# Tuning an antibody against a Bacillota spore coat protein

The target was a spore coat protein from a Bacillota bacterium, possibly a single domain of it: MVQTQGLTPTESWFAHEQLSKEQLCLKKCGIYSNQIQDPQLKGSVQRLIDSCQRHVNALQGIVGQTNM

The starting antibody Fv, numbered sequentially along each chain: VH: QVQLVQSGAEVKKPGSSVKVSCKASGGLPKFYRISWVRQAPGQGLEWMGWIFIGVDYINYAQKFQGRVIITADESSNTAYMELNSLKSEDTAVYYCAKELFDYDEDDEDSDTYIMDIWGQGTMVTVSS VL: DIVLTQTPLSLPVSLGDQASISCRSSQSLVDSSGNNYLHWYLQKPGQSPKLLIYKASNRASGVPDRFSGSGSGTDFTLKISRVEAEDLGVYFCSQNYDGTTFTFGAGTKLELK

Predicted complex (target, then binder):
């Protein structure tokens, strides 16, 4: 269990677990987007990238600093 | 604080290629975008493309598709822009810019990227 | 491509004047939630561009409050309430409505009379 400043052990675990999932989402969407030719589908994946980026930024703020 | 430092000025002949580097340092997020923008002497700004660092996802402006190659070395936080088949009209200052992801907790539709940190620019001169 | 038209192309001022710069877009830059994807940059002589205003009206960090942005849809304005010497240079508007591509206006040069 990773402990972060100001969080309980359970809250810290949840935040780091969700952060890892959103980071993986970003990486997968990037791989998919490089392979997509259809403009509509590419646009939909871009919106998903933006959503994952938003979640990463929010979770990073909760677990502390963005020195990654 | 984030800084972008670009490689030095270059003089090139028509038909050759140039590769400009952009090293990012400071408190960088794991995932961020670097755009490339050029400015011919006395002219305005022209967006060329970006790379999404950490994700390895690339987009090019239509005008430059097929001539520009944008890459990065994630371990050194360095982005590269290579422009091929140079012509005299490619004489310009080439900038890299890091994009800030701006979002509002209450408005998911507001998410966007904005160029907020710029490199010092790299003058590329193409002359015969 | 979304075309941004800036007026005037050159704006002579005296220090202490109010200045106003217009940016008109060939397409609407506002989304259904009211967000405008238009940004303003200042390029001082011999320097890189620097972000001033993002999303039409938000000042970037460290930008003095004498700079303000307004407008929505296709018509946008940057105002400087009292021009100082450090404000001289070329002002560009920029848009990224689709979240992916950027275009820029041609620039407005703010210069002393």
């Amino acid at each position: 269990m990773v402990q972060t400043q100001g969080l309980t052990p359970t809250e810290s675990w949840f935040a780091h677990e969700q952060l890892s999932k959103e980071q993986l989402c970003l990486k997968k969407c990037g791989i998919y987007s490089n392979q997509i030719q259809d403009p509509q589908l590419k646009g939909s994946v871009q919106r998903l990238i933006d959503s994952c980026q938003r979640h990463v930024n929010a979770l990073q703020g909760i677990v502390g600093q963005t020195n990654m | 604080q984030v800084q972008l430092v670009q490689s030095g000025a270059e003089v090139k002949k028509p038909g050759s290629s140039v590769k400009v580097s952009c090293k990012a340092s400071g408190g960088l997020p794991k995932f961020y975008r670097i755009s490339w923008v050029r400015q011919a002497p006395g002219q305005g700004l022209e967006w060329m493309g970006w790379i999404f660092i950490g994700v390895d996802y690339i987009n090019y402006a239509q005008k430059f598709q097929g001539r520009v190659i944008i890459t990065a070395d994630e371990s050194s936080n360095t982005a590269y822009m290579e422009l091929n088949s140079l012509k005299s009209e490619d004489t310009a200052v080439y900038y890299c810019a890091k994009e800030l992801f701006d979002y509002d907790e209450d408005d998911e539709d507001s998410d966007t990227y904005i160029m907020d940190i710029w490199g010092q620019g790299t003058m590329v001169t193409v002359s015969s | 491509d979304i075309v941004l038209t800036q007026t005037p192309l050159s704006l002579p001022v005296s220090l202490g004047d109010q200045a106003s710069i217009s940016c008109r877009s060939s397409q609407s830059l506002v989304d259904s939630s009211g967000n405008n994807y238009l940004h303003w940059y200042l390029q001082k002589p011999g320097q890189s561009p620097k972000l001033l205003i993002y999303k039409a009206s938000n000042r970037a960090s460290g930008v003095p409050d004498r700079f303000s942005g307004s407008g929505s849809g296709t018509d946008f304005t940057l105002k400087i309430s009292r021009v100082e010497a450090e404000d001289l240079g070329v002002y560009f508007c920029s848009q990224n409505y689709d979240g992916t591509t950027f275009t820029f206006g041609a620039g407005t040069k703010l210069e002393l009379k």

All structures and binding effects described here were computed, and however plausible, none was measured.

## Trial 1

Heavy-chain Phe52→His/Tyr57→Val altered CDR-H2. Phe52 had rested against the target's Ile49, and Tyr57 had spread across its Gly30, Ser33, Asn34, Lys42 and Ile49.

Predicted affinity was much higher, and this variant became the template. His52 hydrogen-bonded to the target's Gln53, while Val57 kept only the Gly30 contact. Heavy-chain Val55 shifted onto Ile49, and heavy-chain Tyr103 reached the target's Ala58. Smaller side chains and a new polar pairing may have seated the loop better, though neither substitution was tried alone.

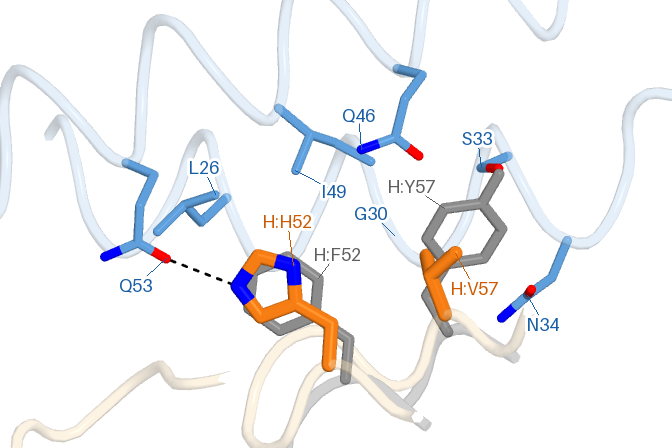
Heavy-chain Phe52→His/Tyr57→Val near target Gly30, Ile49 and Gln53, with old side chains gray, new ones orange and target residues blue. Here and below, any dashes link polar atoms that lie close in one sampled model; some don't hold up in repeat predictions, and the text doesn't count them.

## Trial 2

Heavy-chain Lys30→Asp/Phe31→Asn/Phe101→Tyr spanned CDR-H1 and CDR-H3. Lys30 had grazed the target's Gln23, Phe31 had covered its Gln23, Leu26 and Lys27, and Phe101 had lain against its Gln53 and Arg54.

Predicted affinity was far lower, so the template stayed. No reliable binding orientation emerged. Making both phenylalanine sites more polar may have weakened hydrophobic contact, but the individual effects were unresolved.

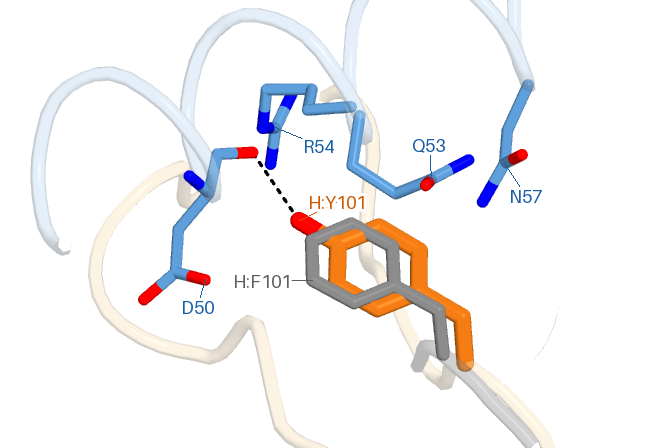
Heavy-chain Phe101→Tyr with target Asp50, Gln53, Arg54 and Asn57.

## Trial 3

In heavy-chain Phe31→Ala/Val57→Tyr/Asp111→Tyr, the outgoing Phe31 had touched the target's Gln23, Leu26 and Lys27, and Val57 its Gly30. Asp111, in CDR-H3, had formed a salt bridge with the target's Arg54.

The variant had much lower predicted affinity and was dropped. Its placement on the target was uncertain, leaving no contacts to show which substitution, or which combination, was responsible.

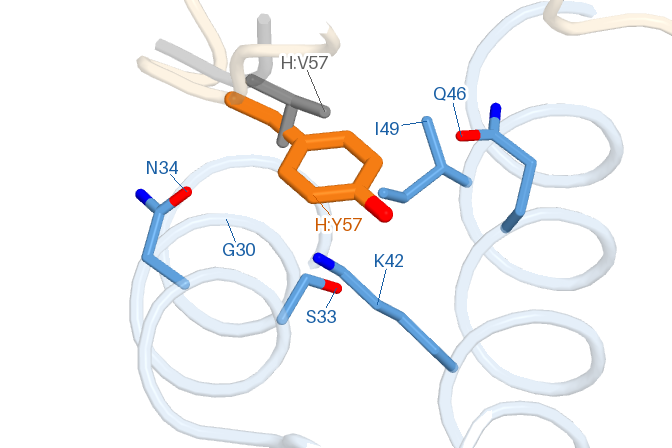
Heavy-chain Val57→Tyr beside target Gly30, Ser33, Asn34 and Ile49.

## Trial 4

Heavy-chain Phe101→Thr/Asp111→Ser replaced two neighbors of the target's Arg54: the ring that also met Gln53, and the salt-bridging acid.

Much lower predicted affinity left the template in place. Thr101 only brushed the target's Asp50, and Ser111 hydrogen-bonded to Asp50 and Arg47. The antibody shifted, with heavy-chain Phe31 leaving the target's Gln23 and Lys27. Removing both partners of Arg54 probably loosened an anchor that the new hydrogen bonds could not replace.

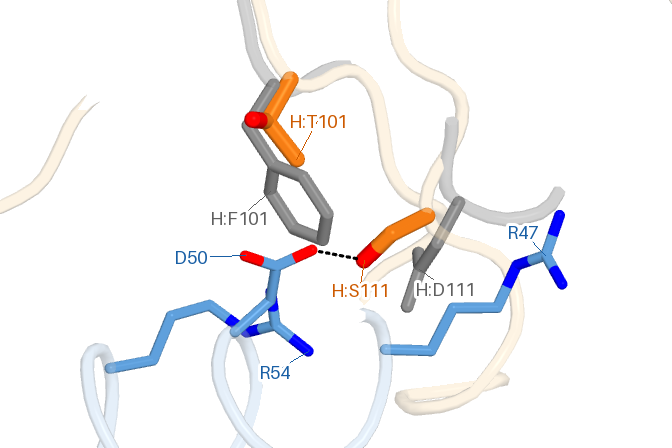
Heavy-chain Phe101→Thr/Asp111→Ser with target Arg47, Asp50 and Arg54, the old binder overlaid on the new pose.

## Trial 5

Heavy-chain Phe31→Leu/Phe101→Glu removed the rings facing the target's Gln23, Leu26 and Lys27 on one side and its Gln53 and Arg54 on the other.

Predicted affinity was lower, and the pair was discarded. In a shifted pose, Leu31 met the target's Gln53, and heavy-chain His52 switched its hydrogen bond from Gln53 to Gln46. Glu101 found no lasting partner, suggesting that a charge complementary to Arg54 could not stand in for a broad nonpolar surface.

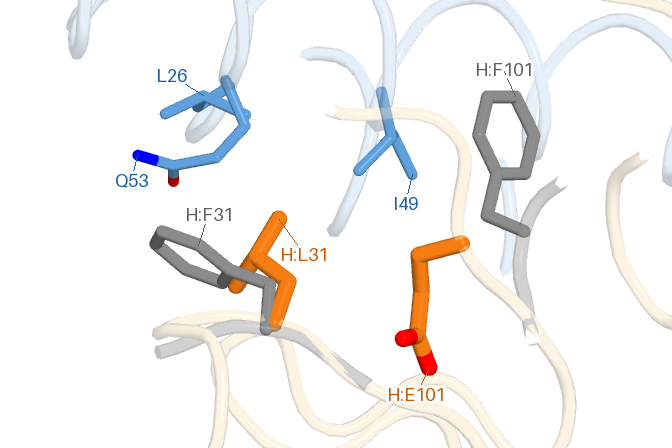
Heavy-chain Phe31→Leu/Phe101→Glu with target Leu26, Ile49 and Gln53, the old binder superposed on the new pose.

## Trial 6

Heavy-chain His52→Val/Asp56→His changed two hydrogen-bonding residues in CDR-H2. His52 had paired with the target's Gln53, and Asp56 had made a backbone hydrogen bond with its Asn34.

The template was kept, as predicted affinity came out far lower. The complex could not be modelled reliably. Valine's side chain cannot hydrogen-bond, which offered one explanation, although His56 might also have disturbed the loop.

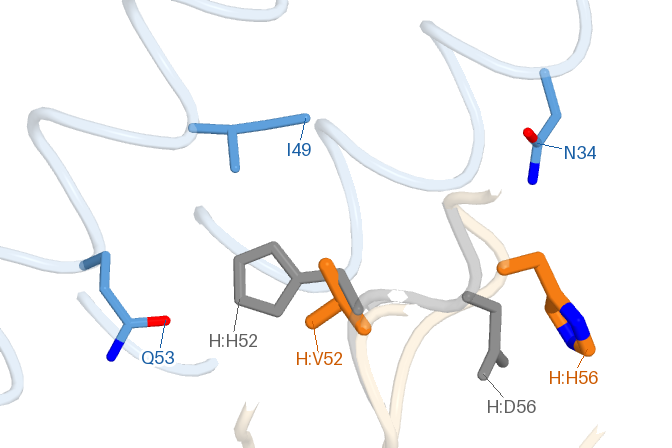
Heavy-chain His52→Val/Asp56→His near target Asn34, Ile49 and Gln53, the variant overlaid on the earlier pose.

## Trial 7

Heavy-chain Phe31→His/Trp50→Ala/Phe101→Asn replaced three large aromatics. Phe31 had contacted the target's Gln23, Leu26 and Lys27, Trp50 in CDR-H2 had skimmed its Gln46, and Phe101 had met its Gln53 and Arg54.

Predicted affinity was again much lower, and nothing was retained. No dependable pose was found. The combined loss of nonpolar surface was a plausible cause, and Trp50 may also have supported the neighboring loops.

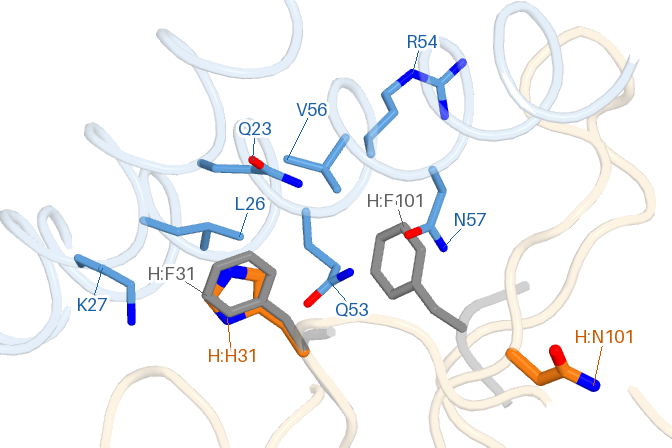
Heavy-chain Phe31→His/Phe101→Asn with target Leu26, Lys27, Gln53 and Arg54, the variant placed on the earlier pose.

## Trial 8

Heavy-chain Lys30→Phe put a ring where the lysine had only lightly touched the target's Gln23.

This gave lower predicted affinity, so the template stood. Yet Phe30 reached the target's Leu19, Val56 and Gln60, and Glu74 in the heavy-chain framework gained a salt bridge with the target's Lys27. These added contacts did not explain the decline.

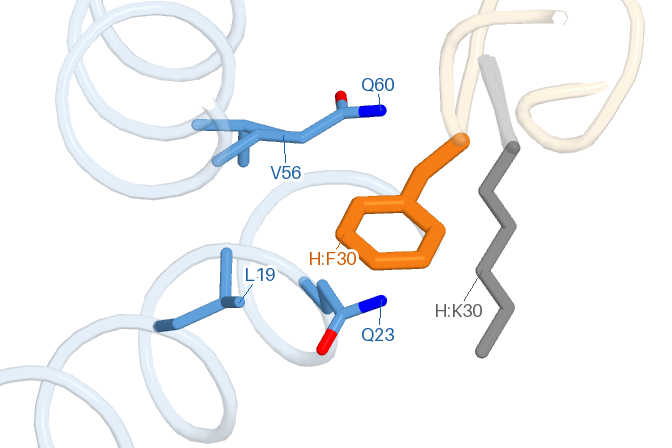
Heavy-chain Lys30→Phe with target Leu19, Gln23, Val56 and Gln60.

## Trial 9

Heavy-chain His52→Asp changed only the residue that had hydrogen-bonded to the target's Gln53.

Predicted affinity was lower, and histidine stayed. Asp52 lost that bond and merely grazed the target's Ile49, while heavy-chain Tyr113 lost its close fit against the target's Asp50. Aspartate was probably too short to reach Gln53, and its charge ill suited to a site beside isoleucine.

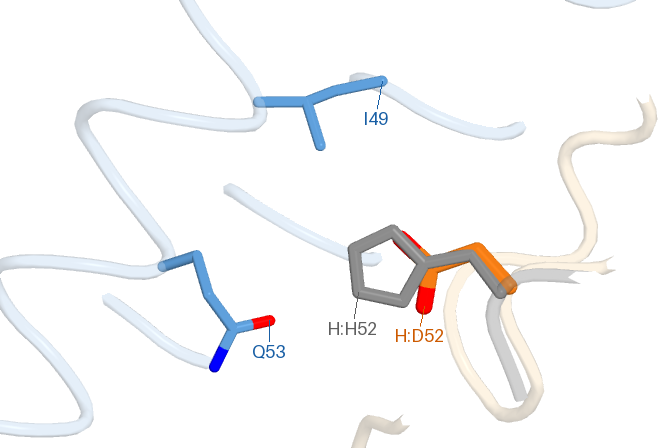
Heavy-chain His52→Asp between target Ile49 and Gln53.

## Trial 10

Heavy-chain Asp111→Tyr exchanged the acid bridging to the target's Arg54 for an aromatic residue.

Predicted affinity was essentially unchanged, and the template kept Asp111. Tyr111 leaned against the target's Asp50 instead, perhaps offsetting the lost salt bridge. That bridge therefore seemed replaceable, and this substitution alone could not account for trial 3.

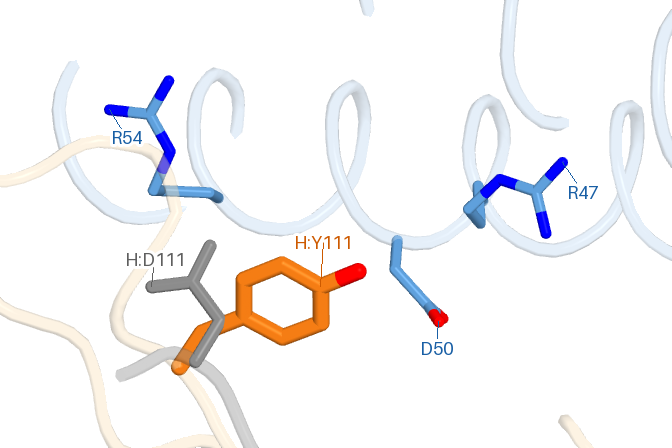
Heavy-chain Asp111→Tyr near target Arg47, Asp50 and Arg54.

## Trial 11

Heavy-chain Lys30→Arg/Val55→Lys involved a marginal contact with the target's Gln23 and, at Val55, a hydrophobic one with its Leu26 and Ile49.

With far lower predicted affinity, the variant was set aside. It adopted no trustworthy pose. Arg30 preserved the existing charge, so the likelier cause was Lys55, which would bring a charge into a nonpolar patch, but it was not tested separately.

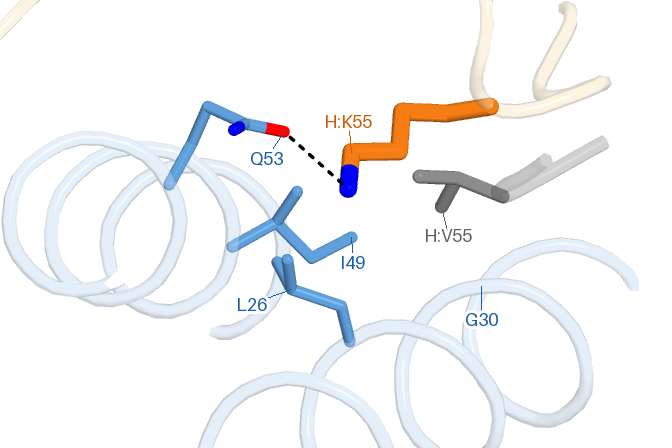
Heavy-chain Val55→Lys with target Leu26, Gly30, Ile49 and Gln53.

## Trial 12

Heavy-chain Lys30→Phe was combined with light-chain Gly99→Lys/Thr100→Asp in CDR-L3. Lys30 had brushed the target's Gln23 and Thr100 its Gln46, while Gly99 had no consistent contact.

Predicted affinity was higher, and all three substitutions entered the template. Light-chain Asp100 formed a salt bridge with the target's Arg47, and light-chain Lys99 lightly touched Arg47 and Asp50. Heavy-chain Phe30 only grazed Gln23, and the bridge from heavy-chain Glu74 to Lys27 reappeared. Since Phe30 alone had lowered predicted affinity, the light-chain pair apparently made the difference, plausibly through charge complementarity.

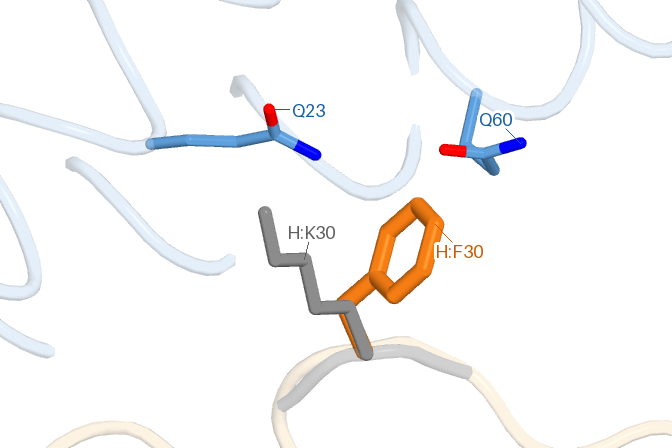
Heavy-chain Lys30→Phe with target Gln23 and Gln60.

## Trial 13

Heavy-chain Gly54→Thr/Asp104→Glu enlarged two residues. Gly54, in CDR-H2, had just reached the target's Lys27, and Asp104, in CDR-H3, had made a backbone hydrogen bond with its Arg54.

The result was lower predicted affinity, and neither was adopted. Both contacts persisted, but heavy-chain Glu74 lost its salt bridge to Lys27. A branched residue replacing glycine may have strained the loop, though Glu104 could also have contributed.

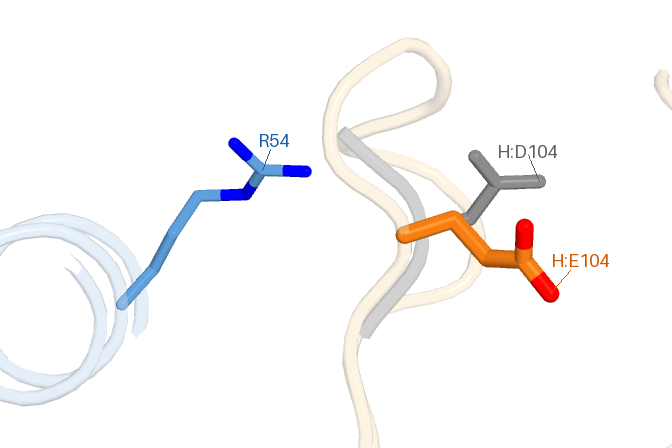
Heavy-chain Asp104→Glu beside target Arg54.

## Trial 14

Heavy-chain Phe30→Leu/Val57→Lys replaced a ring that had skimmed the target's Gln23 and a valine that had sat against its Gly30.

Predicted affinity was much lower, leaving the template as it was. Leu30 grazed the target's Lys27, and Lys57 hydrogen-bonded to its Gln46. However, heavy-chain Val55 left the target's Ile49, and heavy-chain Tyr113 lost its hydrogen bond to Asp50. The long, charged lysine may have unsettled the fit, although Leu30 accompanied it.

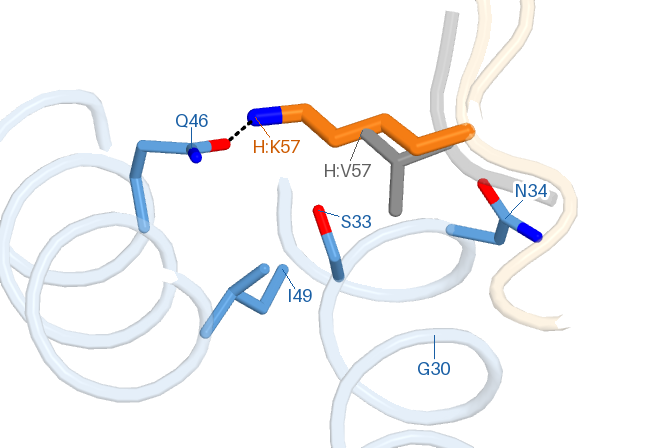
Heavy-chain Val57→Lys near target Gly30, Gln46 and Ile49.

## Trial 15

Heavy-chain Val55→Ile added one carbon to the side chain lying against the target's Leu26 and Ile49.

Predicted affinity was about the same, so valine remained. Ile55 kept those contacts and also reached the target's Lys27 and Gly30. The patch seemed to accept either branched hydrophobic residue without rewarding extra size.

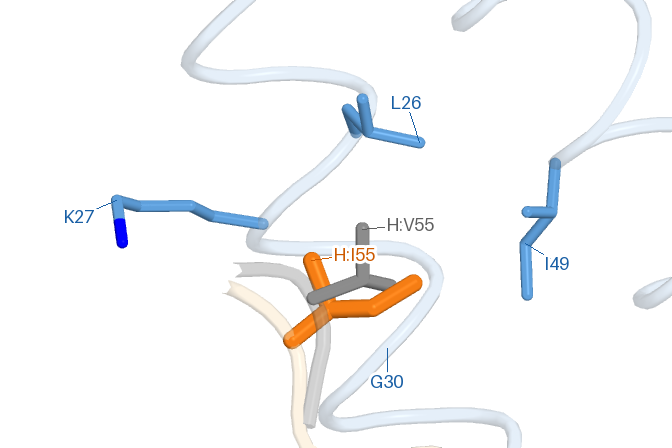
Heavy-chain Val55→Ile among target Leu26, Lys27, Gly30 and Ile49.

## Trial 16

Heavy-chain Phe31→Ala removed a ring that had covered the target's Gln23, Leu26 and Lys27. The residue had also made a backbone hydrogen bond with the target's Gln53.

Higher predicted affinity made this the new template. Ala31 preserved the hydrogen bond, and heavy-chain Phe30 moved onto Leu26 and Lys27. The adjacent rings had probably competed for one patch. In trial 3, the same substitution had come with other changes and with lysine at position 30, which could not supply a replacement ring.

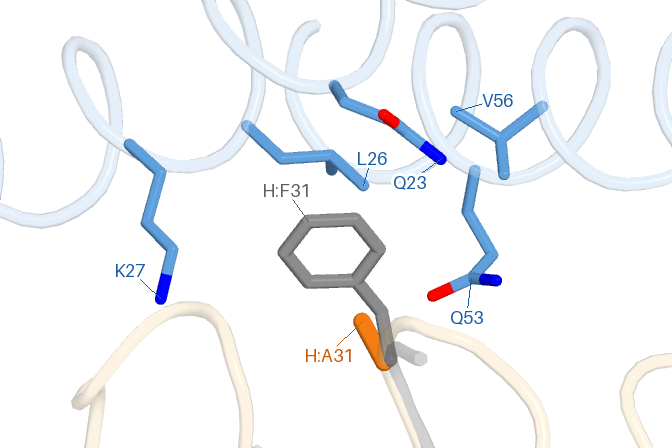
Heavy-chain Phe31→Ala with target Gln23, Leu26, Lys27 and Gln53.

## The final design

The best design carried heavy-chain Lys30→Phe/Phe31→Ala/Phe52→His/Tyr57→Val and light-chain Gly99→Lys/Thr100→Asp. Its interface was confidently modelled, and its predicted affinity was much higher than at the start.

Its sequences: VH: QVQLVQSGAEVKKPGSSVKVSCKASGGLPFAYRISWVRQAPGQGLEWMGWIHIGVDVINYAQKFQGRVIITADESSNTAYMELNSLKSEDTAVYYCAKELFDYDEDDEDSDTYIMDIWGQGTMVTVSS VL: DIVLTQTPLSLPVSLGDQASISCRSSQSLVDSSGNNYLHWYLQKPGQSPKLLIYKASNRASGVPDRFSGSGSGTDFTLKISRVEAEDLGVYFCSQNYDKDTFTFGAGTKLELK

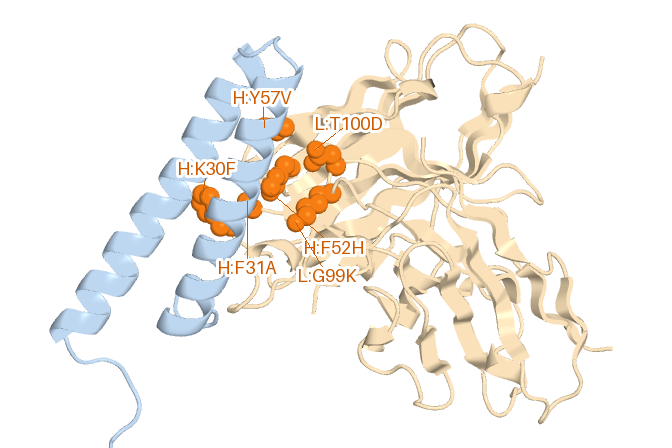
The final complex, with the target pale blue, the antibody pale orange and side chains that differ from the start as orange spheres.

## What this target wants from a binder

The predictions favored a single aromatic ring over the target's Gln23, Leu26 and Lys27, best supplied by heavy-chain Phe30 with a small alanine beside it. In CDR-H2 they favored histidine at 52 to hydrogen-bond with the target's Gln53, valine or isoleucine at 55 against its Leu26 and Ile49, and a compact valine at 57 over its Gly30.

Around the target's Arg54, the preferred designs kept heavy-chain Phe101, Tyr103 and an acidic CDR-H3, although Asp111 could give way to tyrosine. Every variant lacking Phe101 had lower predicted affinity, always alongside other substitutions. At the edges, light-chain Asp100 and heavy-chain Glu74 complemented the target's Arg47 and Lys27.

The predictions argued against aspartate at heavy-chain 52 and, less directly, against lysine at 55 or 57 and a side chain at 54. They favored side chains that fitted together over ones that merely added contacts.